# Mutations in a nanobody modelled against ACR

A histidine on a strand of ACR, a protein from Methanosarcinaceae, lies where two loops of the starting nanobody meet the target: CDR2 rests against it, and the CDR3 backbone hydrogen-bonds to it.

Target sequence: MILKANGECIASDVEFAESYFQQIKGLMFRKQLPMESALIFVMDKAKTISIHMLFVNFPIDVLFLDENKNILKISTLRPWTGFAWSRDTRYIIEMNAGMASKSSLKAGEKLSFRSGTD

Starting binder sequence: EVQLVESGGGVVQPGGSLRLSCAASGFDIRTHLVYWYRQAAGIERELIASIFILDMIAYADSVKGRFTISRDNSENTMYLQMNSLRAEDTGLYYCVKHKFTLAGVIDLEENAHWGQGTLVTVSS

The two are predicted to dock like this:
Amino acid sequence: MILKANGECIASDVEFAESYFQQIKGLMFRKQLPMESALIFVMDKAKTISIHMLFVNFPIDVLFLDENKNILKISTLRPWTGFAWSRDTRYIIEMNAGMASKSSLKAGEKLSFRSGTD
Amino acid sequence: EVQLVESGGGVVQPGGSLRLSCAASGFDIRTHLVYWYRQAAGIERELIASIFILDMIAYADSVKGRFTISRDNSENTMYLQMNSLRAEDTGLYYCVKHKFTLAGVIDLEENAHWGQGTLVTVSS
């Protein structure tokens, strides 16, 4: 699950894209992302990372996080044509469009989530 | 062999405009992620604009609303139209092409081809 600093849960069903193939595929070819679900990408180090929505048929919210899990950038991406990038990114969180607004997330906010790696 | 040749740099006054060109060869600019980096003296490189298929375009906040990226597929050329130039826009501007086209999550500095750069100087 993903929590705000105040303990509020923003996503309860978390999937990790840890393998090279999972990171290439992302959300491609899925019909939908379940409500309160999130897909987390874990980079091996902070990088300048881009995301595209090719073959993704639903809109999403994307959070770019630094090494300390602080939100660097929030983007809402359209199906197929959505595209964004961010510097110094260690984690990327993909959620249904509107979930960032619903949870009042903003850049600079620190999130917590448990992963088997970092 | 992949080549990226930038041109159009020069000296302009604040508030002025320049159009940079990146002539590409060895790949089809229509099907690859191409982007502009800039570097001012003593500062880390900054990714400022990118273009991909389906009009996937993104800008850094520092240039949004002032710069426009585009391409001419018949000339295999990418452009950067820079308007309302400021002193802080001074730097060496690089055209960059990523080696991979379809990965959903991409490291934009790794596995990239870089041009030599074109110098932009904004001064009164």

All structures and binding effects here are inferred by computation, not observed. Numbering is sequential along each chain and follows no antibody scheme.

Besides this histidine, His52, the target presents Thr48 and Ser50 for backbone pairing with CDR3, and the aromatic Phe83 and Trp85 for side-chain packing. Each step is compared with the parent sequence, the best design up to that point.

## 1. p.Gly104His

With p.Gly104His in CDR3, the modelled interface improves. Glycine offers only backbone hydrogen bonds to target Ile24 and His52. Histidine keeps these, packs against target Gly26, Phe41 and Glu94, and hydrogen-bonds to Glu94 and the His52 backbone. It probably fills vacant space while satisfying polar partners, and it is carried forward.

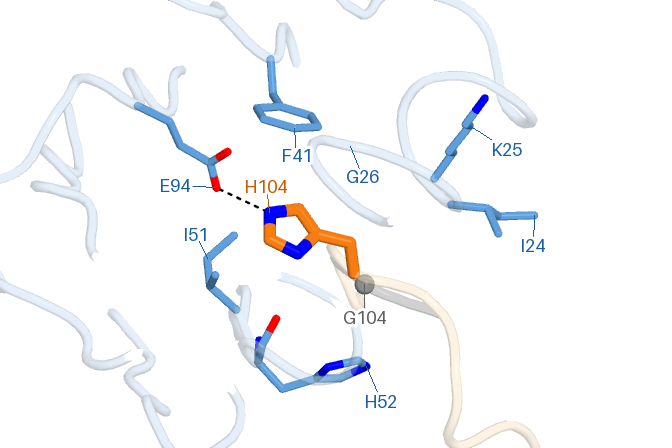
The p.Gly104His site, with the old residue gray, the new side chain orange and target residues, including Phe41, His52 and Glu94, blue. Here and below, any dashes link polar atoms that lie close in one sampled model; some don't hold up in repeat predictions, and the text doesn't count them.

## 2. p.Ile53Met

The CDR2 mutation p.Ile53Met is level with the parent sequence by the score. Either hydrophobic side chain rests on target Leu54, and an added contact between that residue and binder Phe52 brings no evident benefit. Isoleucine stays.

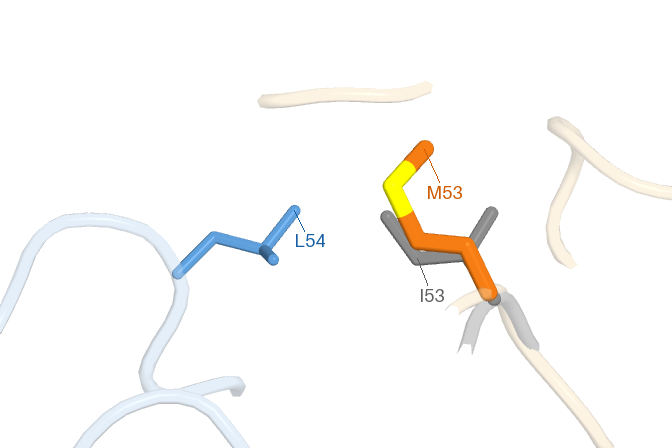
Binder p.Ile53Met beside target Leu54.

## 3. p.Val105Ile

The design carrying p.Val105Ile in CDR3 is superior by the score. Valine touches target Phe41, Ile49 and Ile51. Isoleucine exchanges Ile49 for Met43, while binder Asp107 takes up the Ile49 contact and binder Ala60 leaves target Trp85. The extra carbon may fill this hydrophobic patch more fully. Ile105 joins the parent sequence.

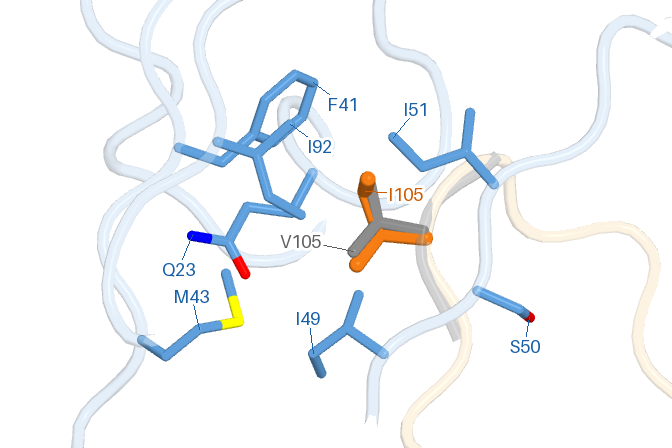
Binder p.Val105Ile among target Phe41, Met43, Ile49 and Ile51.

## 4. p.Leu33Pro

After p.Leu33Pro in CDR1, the modelled interface deteriorates sharply. Leucine lies against target Phe83, whereas proline makes no lasting contact with the target. Other losses include the packing of binder Met56 against target His52. Proline may both uncover the aromatic ring and distort the binder backbone, and it is not kept.

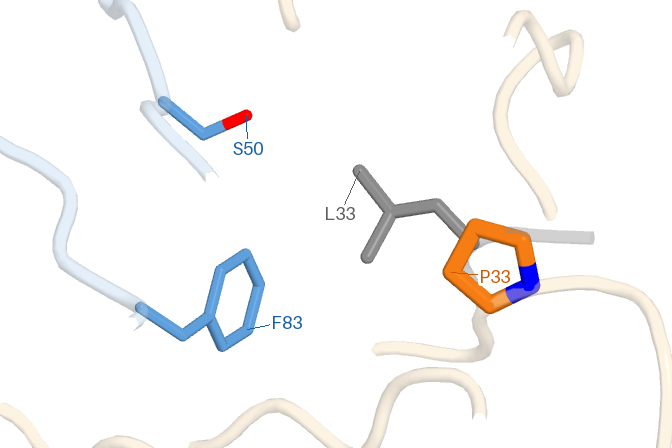
Binder p.Leu33Pro with target Ser50 and Phe83.

## 5. p.Ile57Trp

By the score, p.Ile57Trp in CDR2 is far inferior. Both residues merely graze target Phe83, so their direct contacts do not explain the drop. Elsewhere, binder Leu102 and Asp107 lose packing, although binder Glu110 gains a salt bridge to target Lys45. The parent sequence stands.

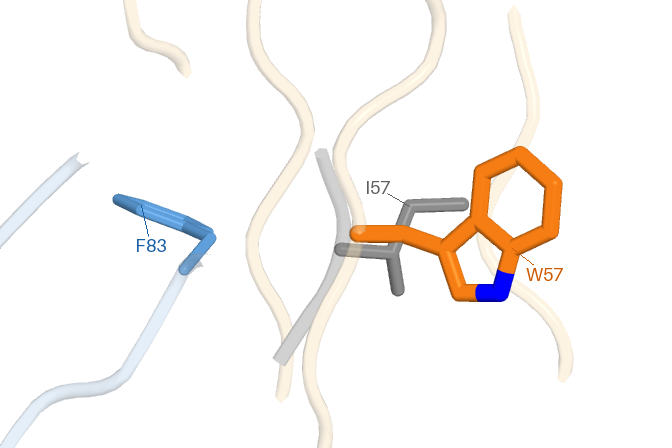
Binder p.Ile57Trp near target Phe83.

## 6. p.Glu109Asp

Shortening a CDR3 side chain through p.Glu109Asp gives an inferior design by the score. Aspartate preserves the charge and the hydrogen bonds to target Thr48 but loses glutamate's packing against that residue. Reach therefore seems to count, and glutamate is retained.

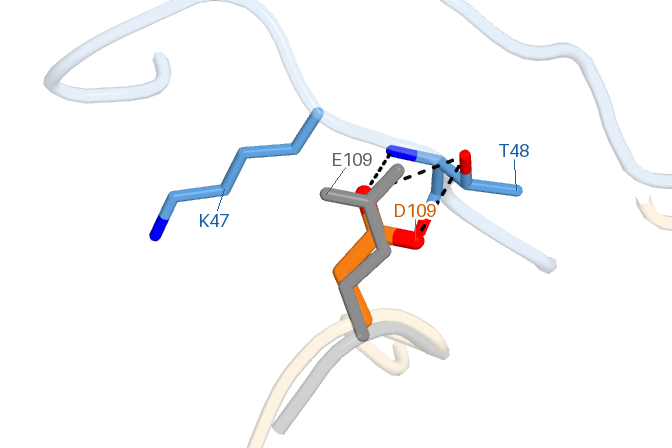
Binder p.Glu109Asp alongside target Lys47 and Thr48.

## 7. p.Asp107Pro

With p.Asp107Pro in CDR3, the modelled interface neither improves nor deteriorates appreciably. Proline still touches target Ile49 but gives up aspartate's packing and salt bridge with target Lys47. Binder Glu110 now pairs with that lysine, which may compensate. The mutation is not adopted.

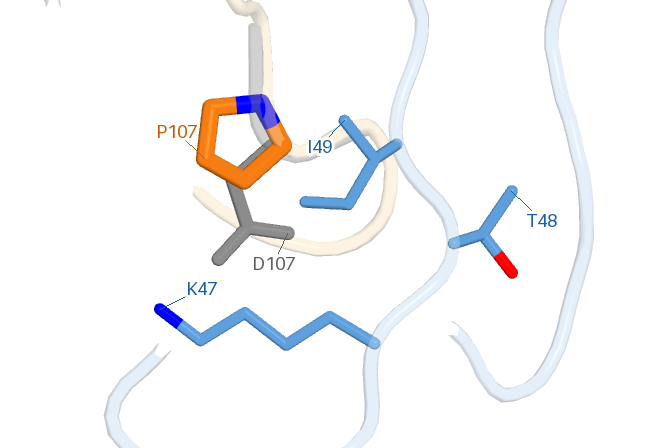
Binder p.Asp107Pro with target Lys47, Thr48 and Ile49.

## 8. p.Ile105Glu

The modelled interface deteriorates when CDR3 takes p.Ile105Glu. Glutamate keeps the contact with target Phe41 and reaches Gln23, but loses Met43 and Ile51. A carboxylate is probably a poor match for this nonpolar patch, consistent with the earlier advantage of isoleucine over the smaller valine. Isoleucine remains.

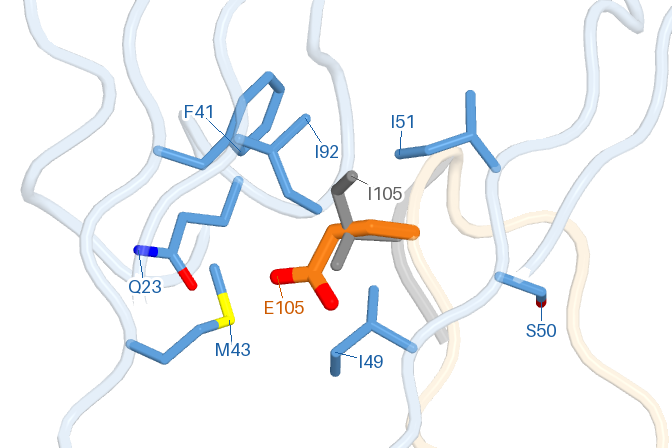
Binder p.Ile105Glu among target Gln23, Phe41, Met43 and Ile51.

## 9. p.Leu108Tyr

The CDR3 mutation p.Leu108Tyr is inferior by the score, and by a wide margin. Leucine pairs its backbone with target Thr48 and packs against Thr48, Ser50 and Trp85. Tyrosine adds a hydrogen bond to target Ser50 but loses the backbone pairing and the Trp85 contact. The binder's own Ser50 also parts from target Phe83 and Trp85, suggesting that the larger ring wedges the surfaces apart. Leucine is kept.

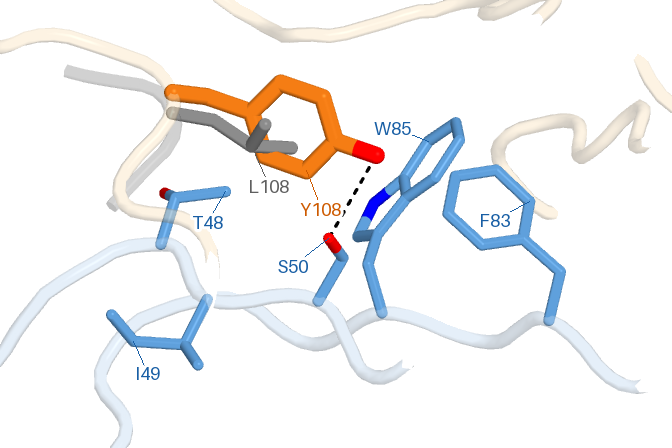
Binder p.Leu108Tyr with target Thr48, Ser50, Phe83 and Trp85.

## 10. p.Ala103Pro

On introducing p.Ala103Pro into CDR3, the modelled interface deteriorates. Proline, like alanine, touches target Ile24 and hydrogen-bonds through its backbone to His52. However, binder Leu102 and Asp107 lose target Leu54 and Ile49, respectively, perhaps because the ring constrains the loop. Alanine stays.

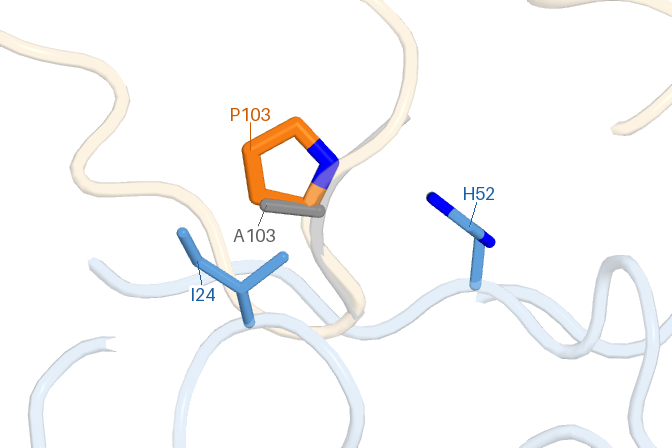
Binder p.Ala103Pro beside target Ile24 and His52.

## 11. p.His104Arg

In CDR3, p.His104Arg is superior to the parent sequence by the score. The hydrogen bonds to target Ile24 and His52 persist, and the one to target Glu94 becomes a salt bridge. Packing on the target shifts from Gly26, Phe41 and Glu94 to Ile24, Lys25, Met28, His52 and Val56, with Ile51 retained. Arginine's long stem and positive tip appear to suit a largely nonpolar pocket containing an acid. The mutation is carried forward.

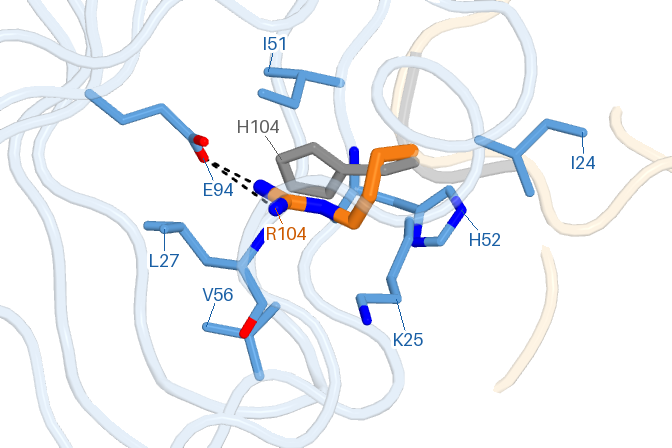
Binder p.His104Arg among target Ile24, Lys25, His52, Val56 and Glu94.

## 12. p.Arg104Leu

With p.Arg104Leu, the modelled interface deteriorates greatly. Leucine maintains the backbone hydrogen bonds and nestles against target Gly26, Met28, Phe41, Ile51 and His52. It cannot reproduce arginine's salt bridge to target Glu94 or its side-chain bond to the His52 backbone, which suggests that packing alone is insufficient. Arginine is retained.

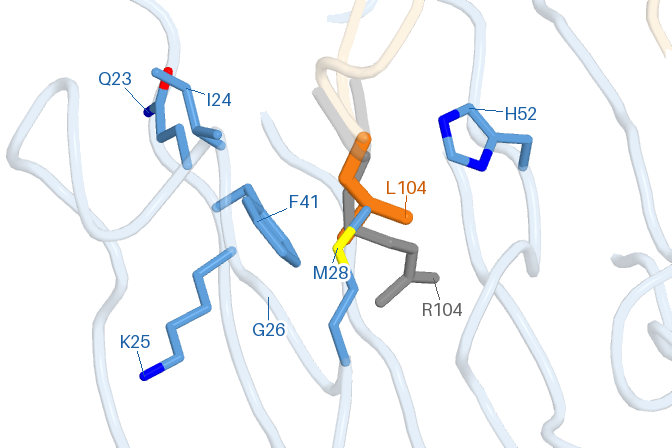
Binder p.Arg104Leu with target Gly26, Met28, Phe41 and His52.

## 13. p.Ala58Val

The design with p.Ala58Val in CDR2 is much inferior by the score. Both residues contact target Phe83 and Trp85, but with valine, binder Met56 loses target His52 and Leu54, and binder Ser50 shifts its packing from Phe83 to Trp85. The branched side chain may be too bulky for CDR2 to sit closely. It is discarded.

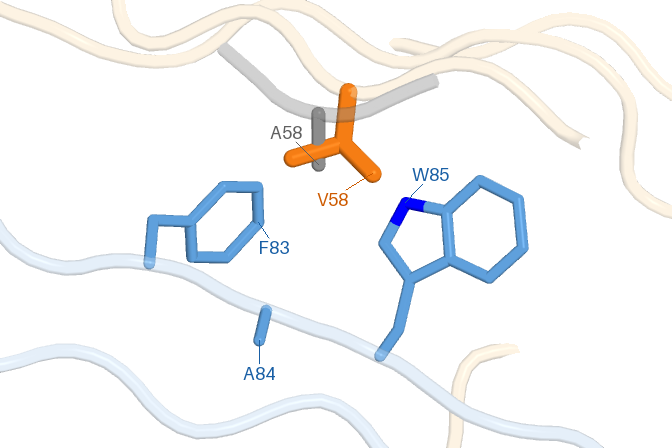
Binder p.Ala58Val next to target Phe83, Ala84 and Trp85.

## 14. p.Ile106Gln

The modelled interface deteriorates with p.Ile106Gln in CDR3. Backbone pairing with target Ser50 survives, while another hydrogen bond to that serine now comes from the glutamine side chain instead of the binder backbone. Binder Ser50 loses target Phe83. Isoleucine, which stays, may better support the extended shape of this segment.

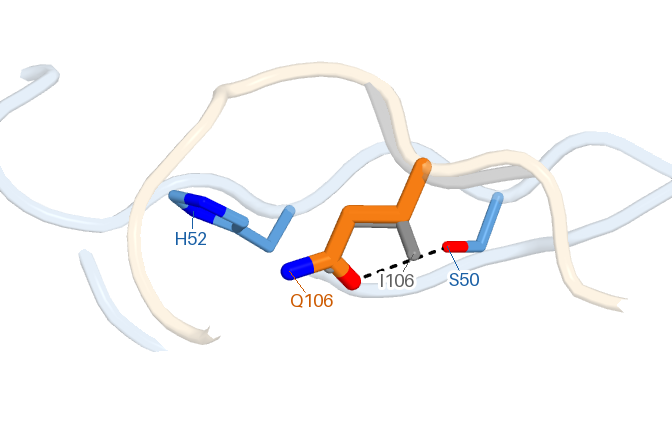
Binder p.Ile106Gln near target Ser50 and His52.

## 15. p.Leu54Thr

By the score, the CDR2 mutation p.Leu54Thr is inferior. Binder Leu54 leans on target Thr81, whereas threonine finds no stable partner, and binder Met56 loses the target's Leu54. The shorter, more polar side chain probably cannot span the gap. The parent sequence is unchanged.

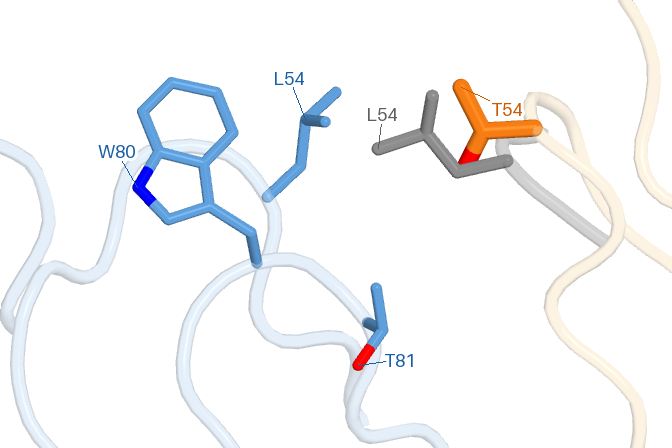
Binder p.Leu54Thr with target Leu54, Trp80 and Thr81.

## 16. p.Glu109Thr

This step, p.Glu109Thr in CDR3, yields a design inferior by the score. Both side chains touch target Thr48, so the contacts leave the result unexplained. Glutamate is kept, having outperformed both this neutral residue and the acidic aspartate, each of them shorter.

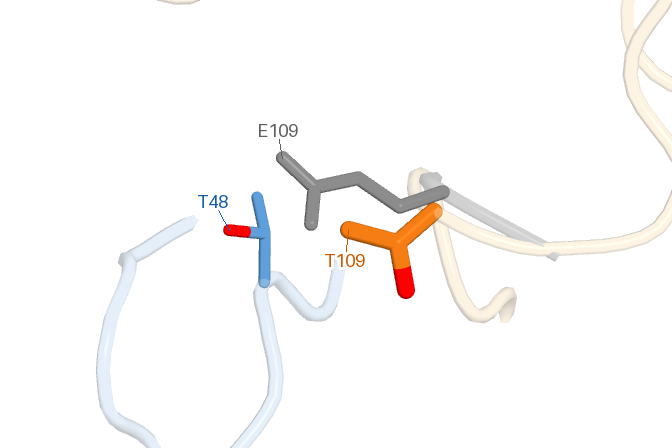
Binder p.Glu109Thr beside target Thr48.

## 17. p.Ala58Ser

Under p.Ala58Ser in CDR2, the modelled interface deteriorates. Contacts with target Phe83 and Trp85 persist and reveal no cause, though burying a hydroxyl against these rings may be costly. Together with the valine result, this suggests a preference for a residue both small and nonpolar. Alanine remains.

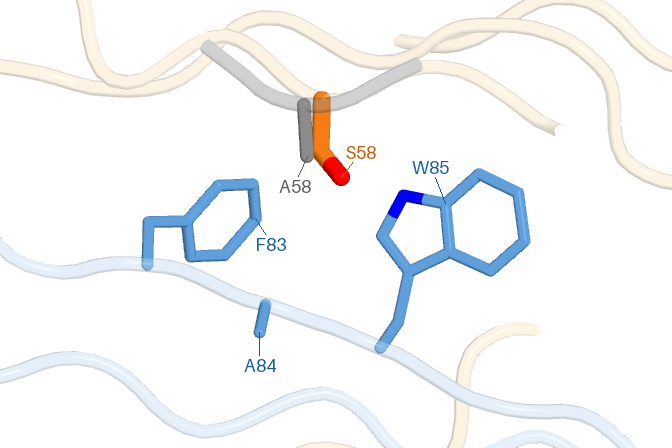
Binder p.Ala58Ser alongside target Phe83, Ala84 and Trp85.

## 18. p.Arg104Gln

The CDR3 mutation p.Arg104Gln is inferior by the score. Glutamine preserves the backbone pairing and hydrogen-bonds to target Glu94 and the backbones of Leu27 and His52. It lacks the salt bridge, however, and its packing narrows to target Met28 and Ile51. Its polar bonds may explain why it costs less than leucine. Arginine stays.

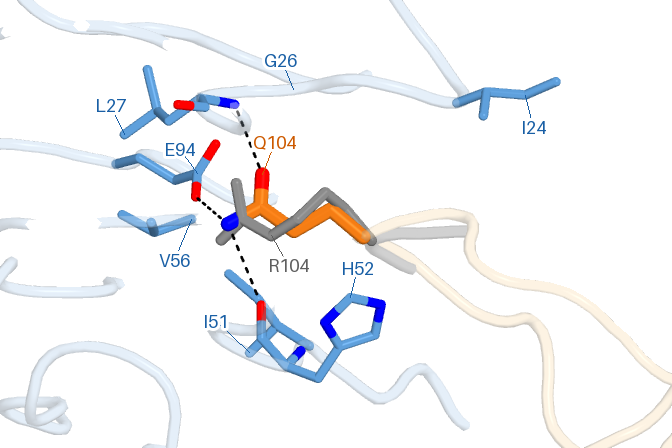
Binder p.Arg104Gln among target Leu27, Ile51, His52 and Glu94.

## Final design and target preferences

The best design combines p.Gly104Arg and p.Val105Ile. It is far superior to the starting nanobody by the score, and its interface is predicted with confidence.

Final binder sequence: EVQLVESGGGVVQPGGSLRLSCAASGFDIRTHLVYWYRQAAGIERELIASIFILDMIAYADSVKGRFTISRDNSENTMYLQMNSLRAEDTGLYYCVKHKFTLARIIDLEENAHWGQGTLVTVSS

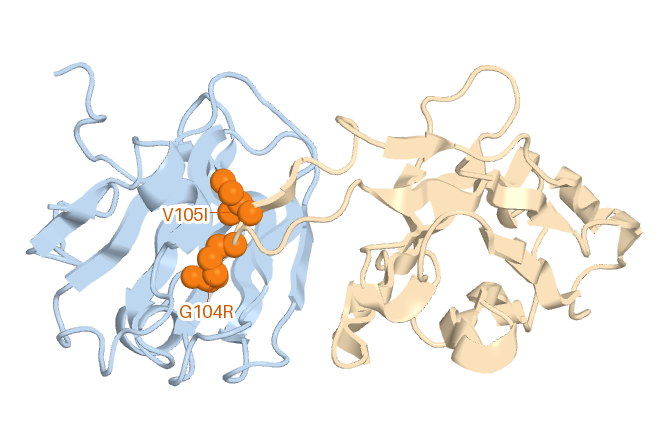
The whole final complex, with the target pale blue, the binder pale orange and the mutated side chains, Arg104 and Ile105, as orange spheres.

The predictions favor a CDR3 whose backbone, at positions 104, 106 and 108, pairs with target His52, Ser50 and Thr48, respectively. At binder position 104 they favor a long, positive side chain that reaches target Glu94, and at 105 a hydrophobic one that fits against target Phe41, Met43 and Ile51. Among the residues tried, isoleucine is preferred at 106, leucine at 108 and glutamate at 109.

Around target Thr81, Phe83 and Trp85, the models favor close nonpolar packing from binder Leu33, Leu54, Met56 and the small Ala58. Methionine at binder position 53 and proline at 107 are tolerated without gain. The binder changes predicted to be most damaging are added bulk at 57, 58 or 108, proline at 33 and a nonpolar replacement for Arg104. The predictions also disfavor proline at 103, a neutral amide at 104, an acid at 105, shorter side chains at 109 and polar replacements at 54, 58 or 106.